The binder covers a surface where helices lie beside the exposed edge of a β-sheet, with phenylalanines in the middle and charged side chains around the rim. This surface belongs to an AsnC-family transcriptional regulator from Pseudomonadota, and the sequence used may be just one domain of it.

Target: MTFIVMVELERERIDQLDAFRRIVRKEVQVQQCYYVTGEADFTLICTARNMADFEALTQRLFFENANVRRFRTSVVMDRAKVGLSVSTEEE

The starting design is an antibody Fv: VH: QVQLQESGPGLVKPSETLSLTCTVSGGSIRYNDWSWVRQPPGKGLEWIGYIEHDGNTYYNPSLKSRLTISVDMSKSQFSLTLSSATAADTAVYYCARIFIADDLPIARYWGQGTLVTVSS VL: DIVMTQSPLSLPVTPGEPASISCRSSQSLVGSLGRNGLAWYLQKPGQSPQLLIYLASRRTSGVPDRFSGSGSGTDFTLKISRVEAEDVGVYYCMQNFETPPTFGQGTRLEIK

Computed backbone of the complex, before any changes:
Amino acid sequence: MTFIVMVELERERIDQLDAFRRIVRKEVQVQQCYYVTGEADFTLICTARNMADFEALTQRLFFENANVRRFRTSVVMDRAKVGLSVSTEEE
Amino acid sequence: QVQLQESGPGLVKPSETLSLTCTVSGGSIRYNDWSWVRQPPGKGLEWIGYIEHDGNTYYNPSLKSRLTISVDMSKSQFSLTLSSATAADTAVYYCARIFIADDLPIARYWGQGTLVTVSS
Amino acid sequence: DIVMTQSPLSLPVTPGEPASISCRSSQSLVGSLGRNGLAWYLQKPGQSPQLLIYLASRRTSGVPDRFSGSGSGTDFTLKISRVEAEDVGVYYCMQNFETPPTFGQGTRLEIK
């Protein structure tokens, strides 16, 4: 199962952002992590075997992390297109 | 580590305003969500209200007409006022920090509590 | 408001024996993603409440594995496989499914 997770941190200092990045980089179930604009601080692409495995992931990444105040989850129903390339060619 | 400490007068006269503060250390007052819960002596827990980081408040309907929850960012404190106090407001008052899992608020960190007695 | 009903309200237990506490809600607590908006708190004598279990079955860090939560919908159970002296206190279930969050009446666990 694939999940898109928006994470809101207690973002007072740059070291709190870096601490979160280090935790996420070590987590094999987090496939992608983006520092984003808008209401969330990070957007994660996570994988899990099932919902119970996902809840265990959210517990260790978010609930047990004092710097995290909120997360919001979207379950991926279909991977219609996946890619990160950006064209640098002019028309 | 997040730490919460309630403070205020232990005795309030009937009809006066009950006022409490919660001092936050080890965390950001500005970027978190905060709650008050009370427990009358020998009785169960009652949720009072909740304030979000953006200033939105959610109050227990039974208290809403008398209740204000606010944040003072300069002192790293959030506050509870309950006007027109009665003996029914005698309780231990707890402050807590909220963690939100999707739309489910969870009180993760609690203060030690402070007893407020409403008596003439 | 959602009414939370606990039973028993008083639970004397011999050390080493199992304990079970029931919690029933006046309506279903099943939300998005199949999550149950139910938590269990322990209030030890003279202390503030501490969170034991959230989402009906998720044990918080530092809570011994002899504690387990189960159930869904309207019926929930907290089990202690082997009661120890440190488990004495009042256990509360709480729904956080809708506002206002509400607590059960509490179950007082005591050592016989």

Every structure here is a computer model, and every effect on binding is predicted from those models rather than measured. Binder residues carry H: or L: for the heavy or light chain, target residues have no prefix, and numbering is sequential along each chain.

At the outset, CDR-H3 runs alongside the target strand from R69 to T73, pairing backbone to backbone. CDR-H1 meets the loop around E10, while the light chain lies over the helical stretch from M51 to E64.

The first mutant is H:D54S, at a CDR-H2 aspartate with no stable target contact. The swap is predicted to be neutral, so the starting sequence remains the working design. Serine finds no partner either, suggesting that this charge matters little to the interface.

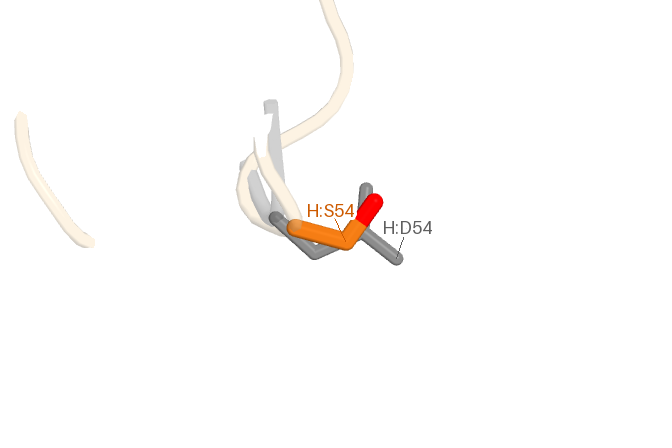
H:D54S, with no target residue near enough to draw; close-ups show the old side chain in gray, the new one in orange and target residues in blue. Here and below, any dashes link polar atoms that lie close in one sampled model; the description keeps to bonds found in a majority of the models.

H:A101K/L:R59K changes a CDR-H3 alanine resting on F71 and a CDR-L2 arginine whose backbone hydrogen-bonds to Q59. This mutant is expected to be a much weaker binder and is dropped. It has no reliable modelled placement, so its contacts are unknown. A lysine charge may be costly beside the target's phenylalanines, but the two swaps cannot be separated.

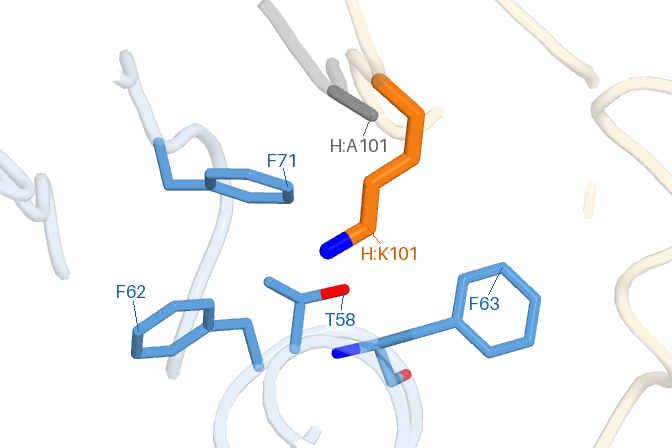
H:A101K, overlaid on the earlier design's pose, with T58, F62, F63 and F71.

In H:I29V/H:A101Q/L:G37A, the same alanine on F71 changes along with CDR-H1 and CDR-L1 residues that make no lasting target contact. The combination is predicted to be beneficial and becomes the working design. H:Q101 keeps the F71 contact and adds a hydrogen bond to E55, while H:V29 and L:A37 stay off the target. Glutamine plausibly suits this spot because its methylenes can lie against a ring while its uncharged amide reaches an acid. The other swaps could still contribute by shaping their loops.

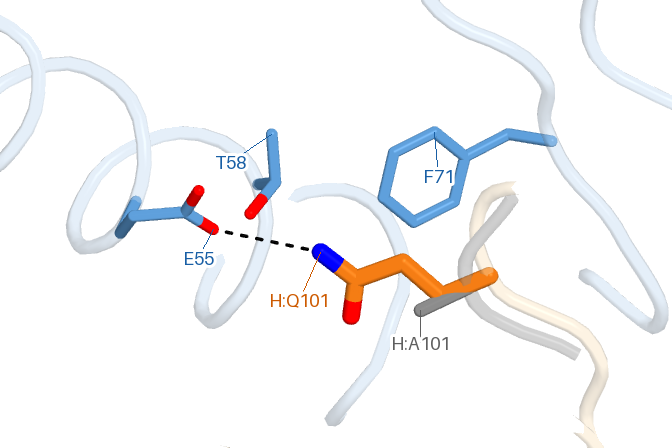
H:A101Q with E55, T58 and F71.

H:Y31F/H:D33Y/H:D103Y alters a tyrosine that lies against E10, R11 and E12 and bonds to R69 through its backbone, an aspartate grazing R69, and another aspartate salt-bridged to R70. The set is predicted to be strongly deleterious and is discarded. No dependable pose emerges. Trading two acids for bulky rings probably fits poorly with a strand so rich in arginine.

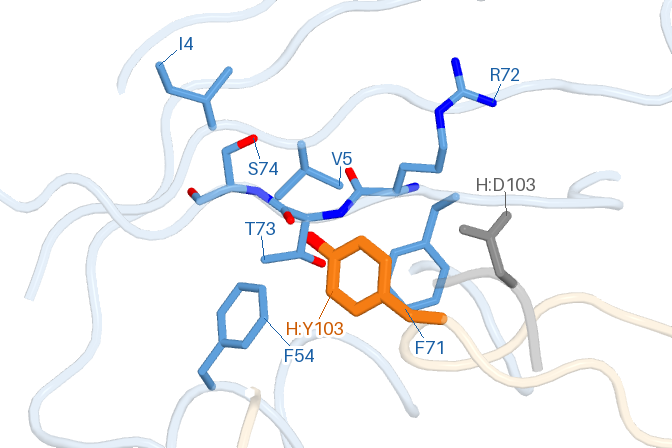
H:D103Y, overlaid on the earlier design's pose, with nearby residues including F54, F71, R72 and T73.

H:Y31T/H:I100R pairs a swap of that tyrosine with one at the CDR-H3 isoleucine that leans on R70 and makes backbone hydrogen bonds with R69 and F71. The mutant is expected to be a weaker binder and is not kept. H:T31 bonds to the E10 backbone but gives up R11 and E12. H:R100 preserves the strand pairing and still touches R70, yet the salt bridge from H:E52 to R70 disappears. Reduced loop coverage and a positive charge beside R70 are both plausible costs.

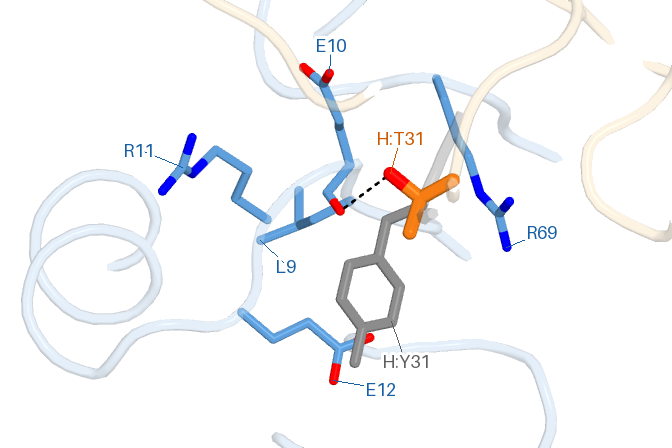
H:Y31T with E10, R11, E12 and R69.

H:R97K/H:I100L/H:D102W falls entirely within CDR-H3. H:R97 bonds to the backbone of A66 and V68, and H:I100 pairs with the strand. H:D102 continues that pairing at F71, touches R72, and hydrogen-bonds to both backbone and side chain of T73. A much weaker binder is expected, and the working design stands. The mutant cannot be placed with confidence. Tryptophan could hardly reproduce the aspartate's compact polar grip on T73, though the other swaps may also hurt.

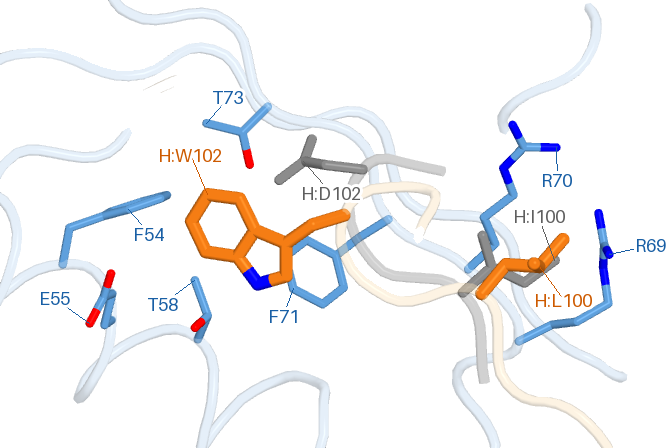
H:I100L/H:D102W with nearby residues including R69, R70, F71 and T73.

L:S32Y replaces a CDR-L1 serine that has no regular partner on the target. This mutant is expected to be a stronger binder and is carried forward. The tyrosine hydrogen-bonds to the T73 backbone. Because the swap comes alone, the gain belongs to it, probably because the ring carries a hydroxyl across a gap that serine cannot span.

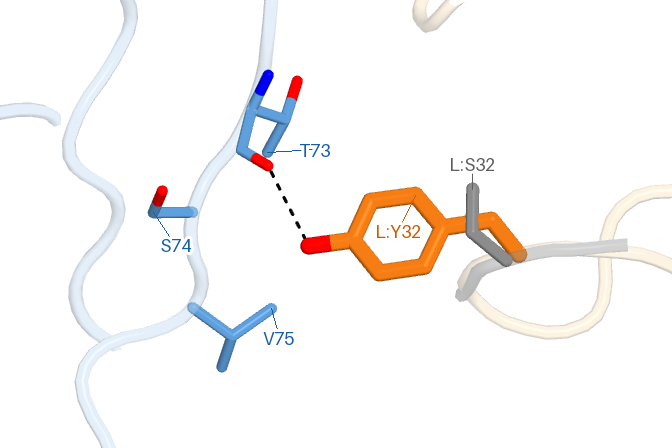
L:S32Y with T73, S74 and V75.

H:R108K/L:G31A changes a CDR-H3 arginine that touches F63 and E64 and bonds to the F63 backbone, plus a CDR-L1 glycine with no persistent contact. The pair is predicted to be beneficial and joins the working design. Lysine retains both F63 interactions but leaves E64, and L:A31 stays off the target. Elsewhere, H:D33 gains a salt bridge to R69, H:D103 loses its bridge to R70, and L:S61 stops resting against E64. These mixed changes do not clearly explain the gain.

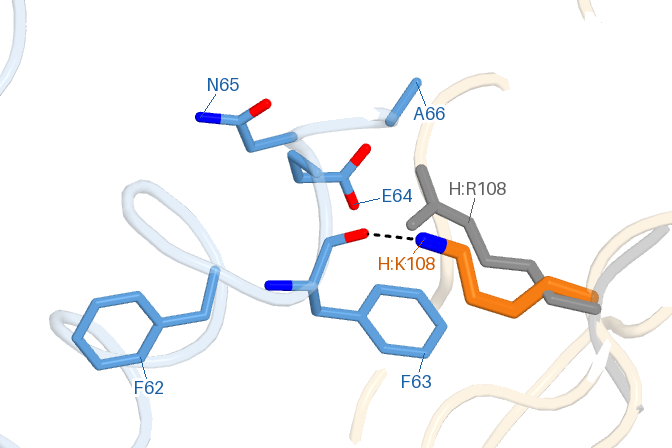
H:R108K with the target stretch from F62 to A66.

H:F99I/L:L33I/L:Y54F involves three packing residues. H:F99 nestles among F62, F63, V68, R69 and F71; L:L33 covers M51, T73 and V75; and the framework residue L:Y54 lies on Q59 and F63. Together the swaps are predicted to be strongly deleterious, and none is kept. Both light-chain replacements hold their contacts, but H:I99 reaches only F63, and the bond from H:Q101 to E55 is among the other losses. The likeliest cause is removal of the broad ring that spans helix and strand.

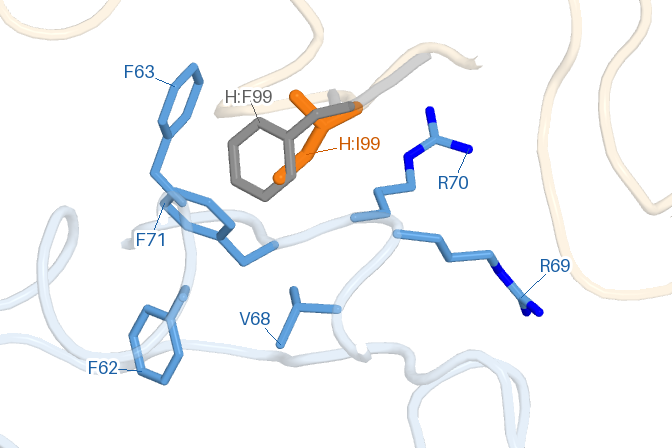
H:F99I with F62, F63, V68, R69 and F71.

H:F99T/H:I100G changes that phenylalanine again, along with the neighbouring isoleucine on R70. The mutant is expected to be a weaker binder and is set aside. Threonine touches only F63, while glycine keeps the backbone pairing but loses R70, and H:D33 shifts its salt bridge from R69 to R70. Strand pairing apparently cannot make up for missing side-chain packing. The contacts do not explain why the penalty is smaller than in the previous mutant.

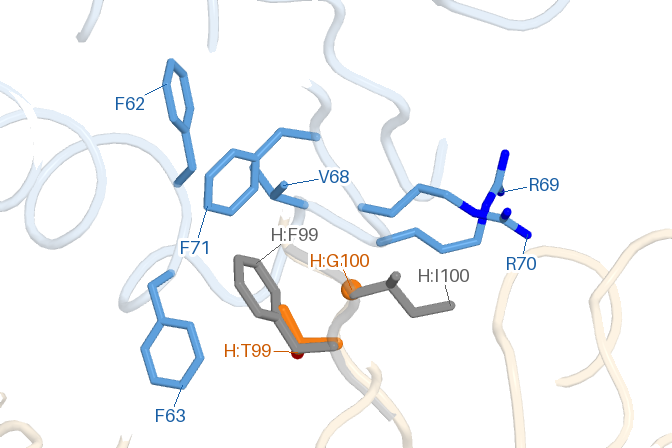
H:F99T/H:I100G with F62, F63 and the stretch from V68 to F71.

H:Y109R replaces a tyrosine at the end of CDR-H3 that just brushes A66. It is predicted to be neutral, leaving the working design unchanged. Arginine makes no sustained contact, and H:D103 exchanges R72 for R70 as its salt-bridge partner. The position seems too peripheral to matter much.

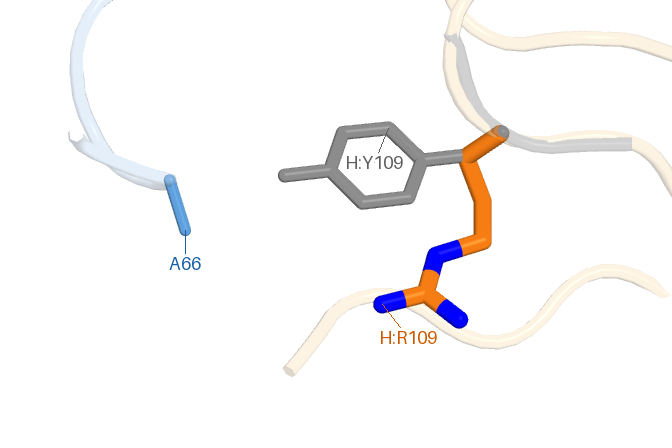
H:Y109R with A66.

H:H53W/H:I100Y/L:Y54V changes a CDR-H2 histidine hydrogen-bonded to R69, the isoleucine on R70, and the tyrosine over Q59 and F63. This mutant is expected to be a far weaker binder and is dropped. H:W53 still touches R69 but loses the hydrogen bond, L:V54 loses Q59, and H:Y100 keeps the isoleucine's contacts. That points tentatively to the first two losses, although a ring at H:100 may carry its own cost.

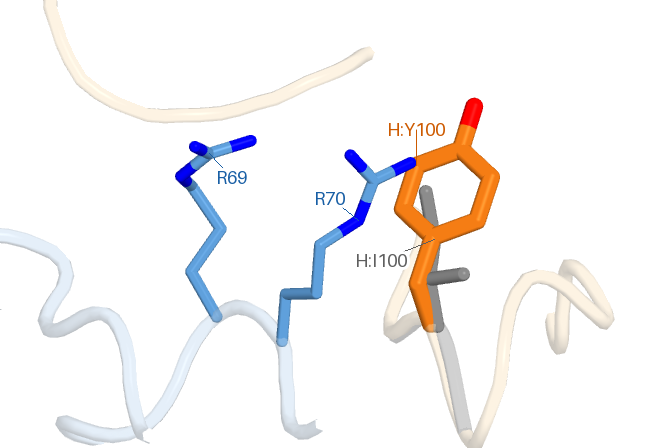
H:I100Y with R69 and R70.

In H:D102N/L:Y54R, the aspartate holding T73 becomes an amide, and the tyrosine on Q59 and F63 becomes an arginine. The pair is predicted to be highly deleterious and is not retained. Asparagine keeps its bonds to the F71 and T73 backbone but loses the T73 side chain, while L:R54 touches only F63. The hydrogen bonds from L:Y32 to T73 and from L:R58 to Q59 also vanish. A carboxylate is a better hydrogen-bond acceptor than an amide, which may matter at T73, but the losses at Q59 could matter as much.

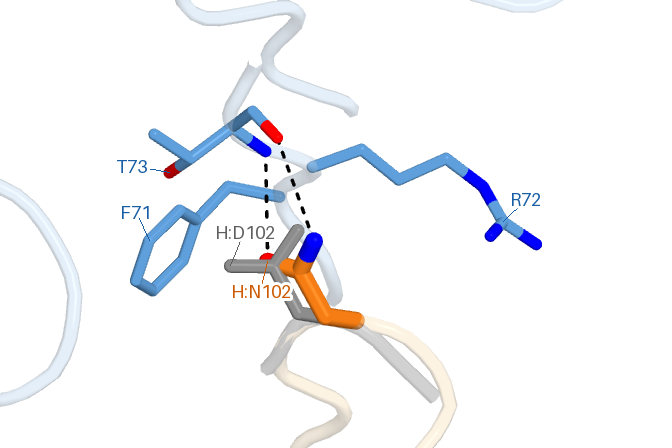
H:D102N with F71, R72 and T73.

H:Q101I/L:L55Y swaps the glutamine linking E55 and F71, and a CDR-L2 leucine that skims E55. A much weaker binder is expected, so the working design stays. Isoleucine contacts F63 and F71, and the tyrosine settles against E55. However, the glutamine's hydrogen bond is gone, as are the links from H:D33 to R69 and from L:R58 to Q59. Extra packing seems a poor trade for these polar interactions.

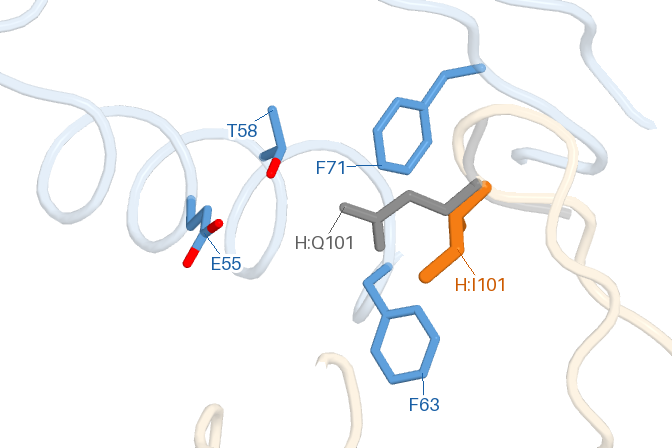
H:Q101I with E55, T58, F63 and F71.

H:F99V/H:K108F replaces the phenylalanine between helix and strand and the lysine bonded to the F63 backbone. The swaps are predicted to be strongly deleterious and are discarded. The modelled pose is too uncertain to read. Valine is probably too short to fill the ring's space, and a phenylalanine side chain cannot donate the lysine's hydrogen bond.

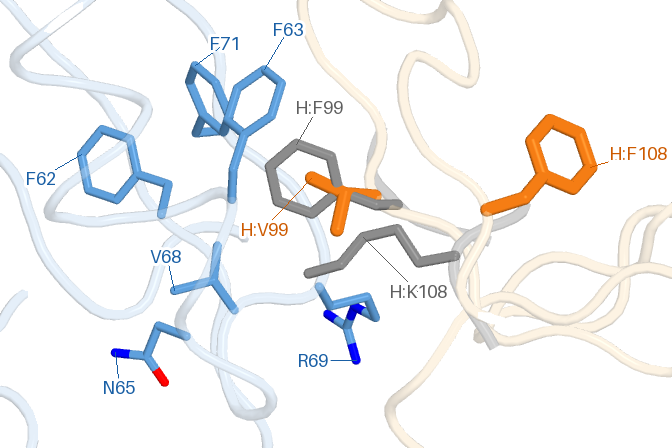
H:F99V/H:K108F with F62, F63, N65, V68, R69 and F71.

H:I106E/L:Y32R alters a CDR-H3 isoleucine at the fringe of F63 and the tyrosine bonded to the T73 backbone. The mutant is expected to be a far weaker binder and is not kept. H:E106 finds no stable partner. L:R32 preserves the T73 bond but presses its positive charge close to R72, and the links from H:D33 to R69 and from H:Q101 to E55 are lost. Repulsion is a likely cost, perhaps compounded by an unpaired acid near the aromatic patch.

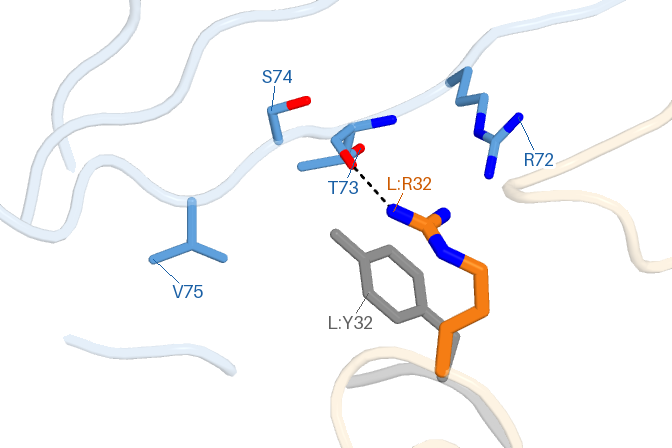
L:Y32R with R72, T73, S74 and V75.

H:N32D/H:K108F/L:R59N changes a CDR-H1 asparagine hydrogen-bonded to E10, the lysine on F63, and the arginine whose backbone bonds to Q59. The set is predicted to be strongly deleterious and is left behind. H:D32 now puts an acid against E10, and H:F108 touches F63 without the hydrogen bond, while L:N59 keeps its backbone interaction. Charge repulsion and the loss of hydrogen-bond donors are the likely reasons.

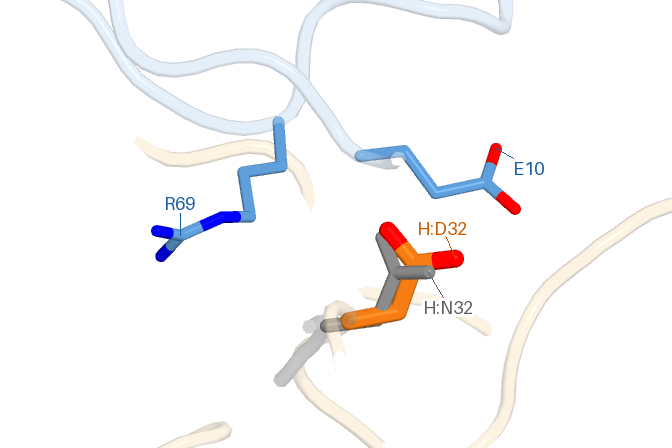
H:N32D with E10 and R69.

The best design overall is the working design carrying H:I29V/H:A101Q/H:R108K/L:G31A/L:S32Y/L:G37A. It is expected to be a much stronger binder than the start, and its interface is modelled with confidence.

Final design: VH: QVQLQESGPGLVKPSETLSLTCTVSGGSVRYNDWSWVRQPPGKGLEWIGYIEHDGNTYYNPSLKSRLTISVDMSKSQFSLTLSSATAADTAVYYCARIFIQDDLPIAKYWGQGTLVTVSS VL: DIVMTQSPLSLPVTPGEPASISCRSSQSLVAYLGRNALAWYLQKPGQSPQLLIYLASRRTSGVPDRFSGSGSGTDFTLKISRVEAEDVGVYYCMQNFETPPTFGQGTRLEIK

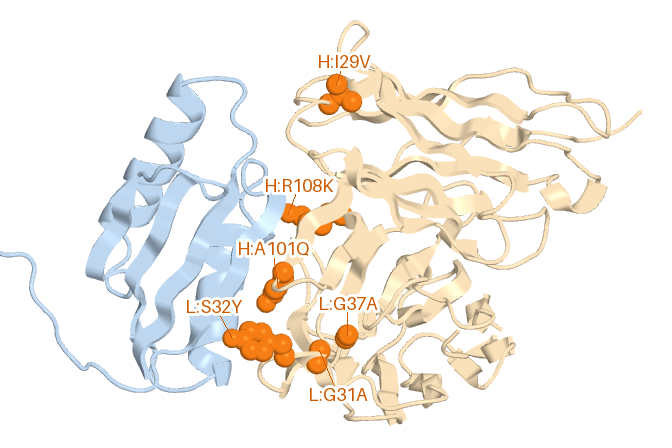
The whole final complex, with the target in pale blue, the binder in pale orange and side chains that differ from the start as orange spheres.

Against this target, the predictions favor a CDR-H3 that pairs with the exposed strand while setting a phenylalanine at H:99 among F62, F63, V68 and F71. Around that anchor they favor isoleucine at H:100 against R70, glutamine at H:101 reaching E55, aspartate at H:102 holding T73, and a donor such as lysine at H:108 for the F63 backbone. On the light chain, tyrosine at L:32 reaching T73 is the only gain traced to a single swap, and tyrosine at L:54 covers Q59 and F63. At the rim, the preferred design offers neutral hydrogen-bonding groups at H:32 and H:53, and acids facing R69, R70 and R72.

The predictions disfavor shrinking H:99, putting an acid beside E10 or a positive charge beside R70 or R72, and exchanging hydrogen bonds or salt bridges for hydrophobic bulk. Most of these preferences are inferred from combined swaps, so they are firmer as a pattern than at any one position.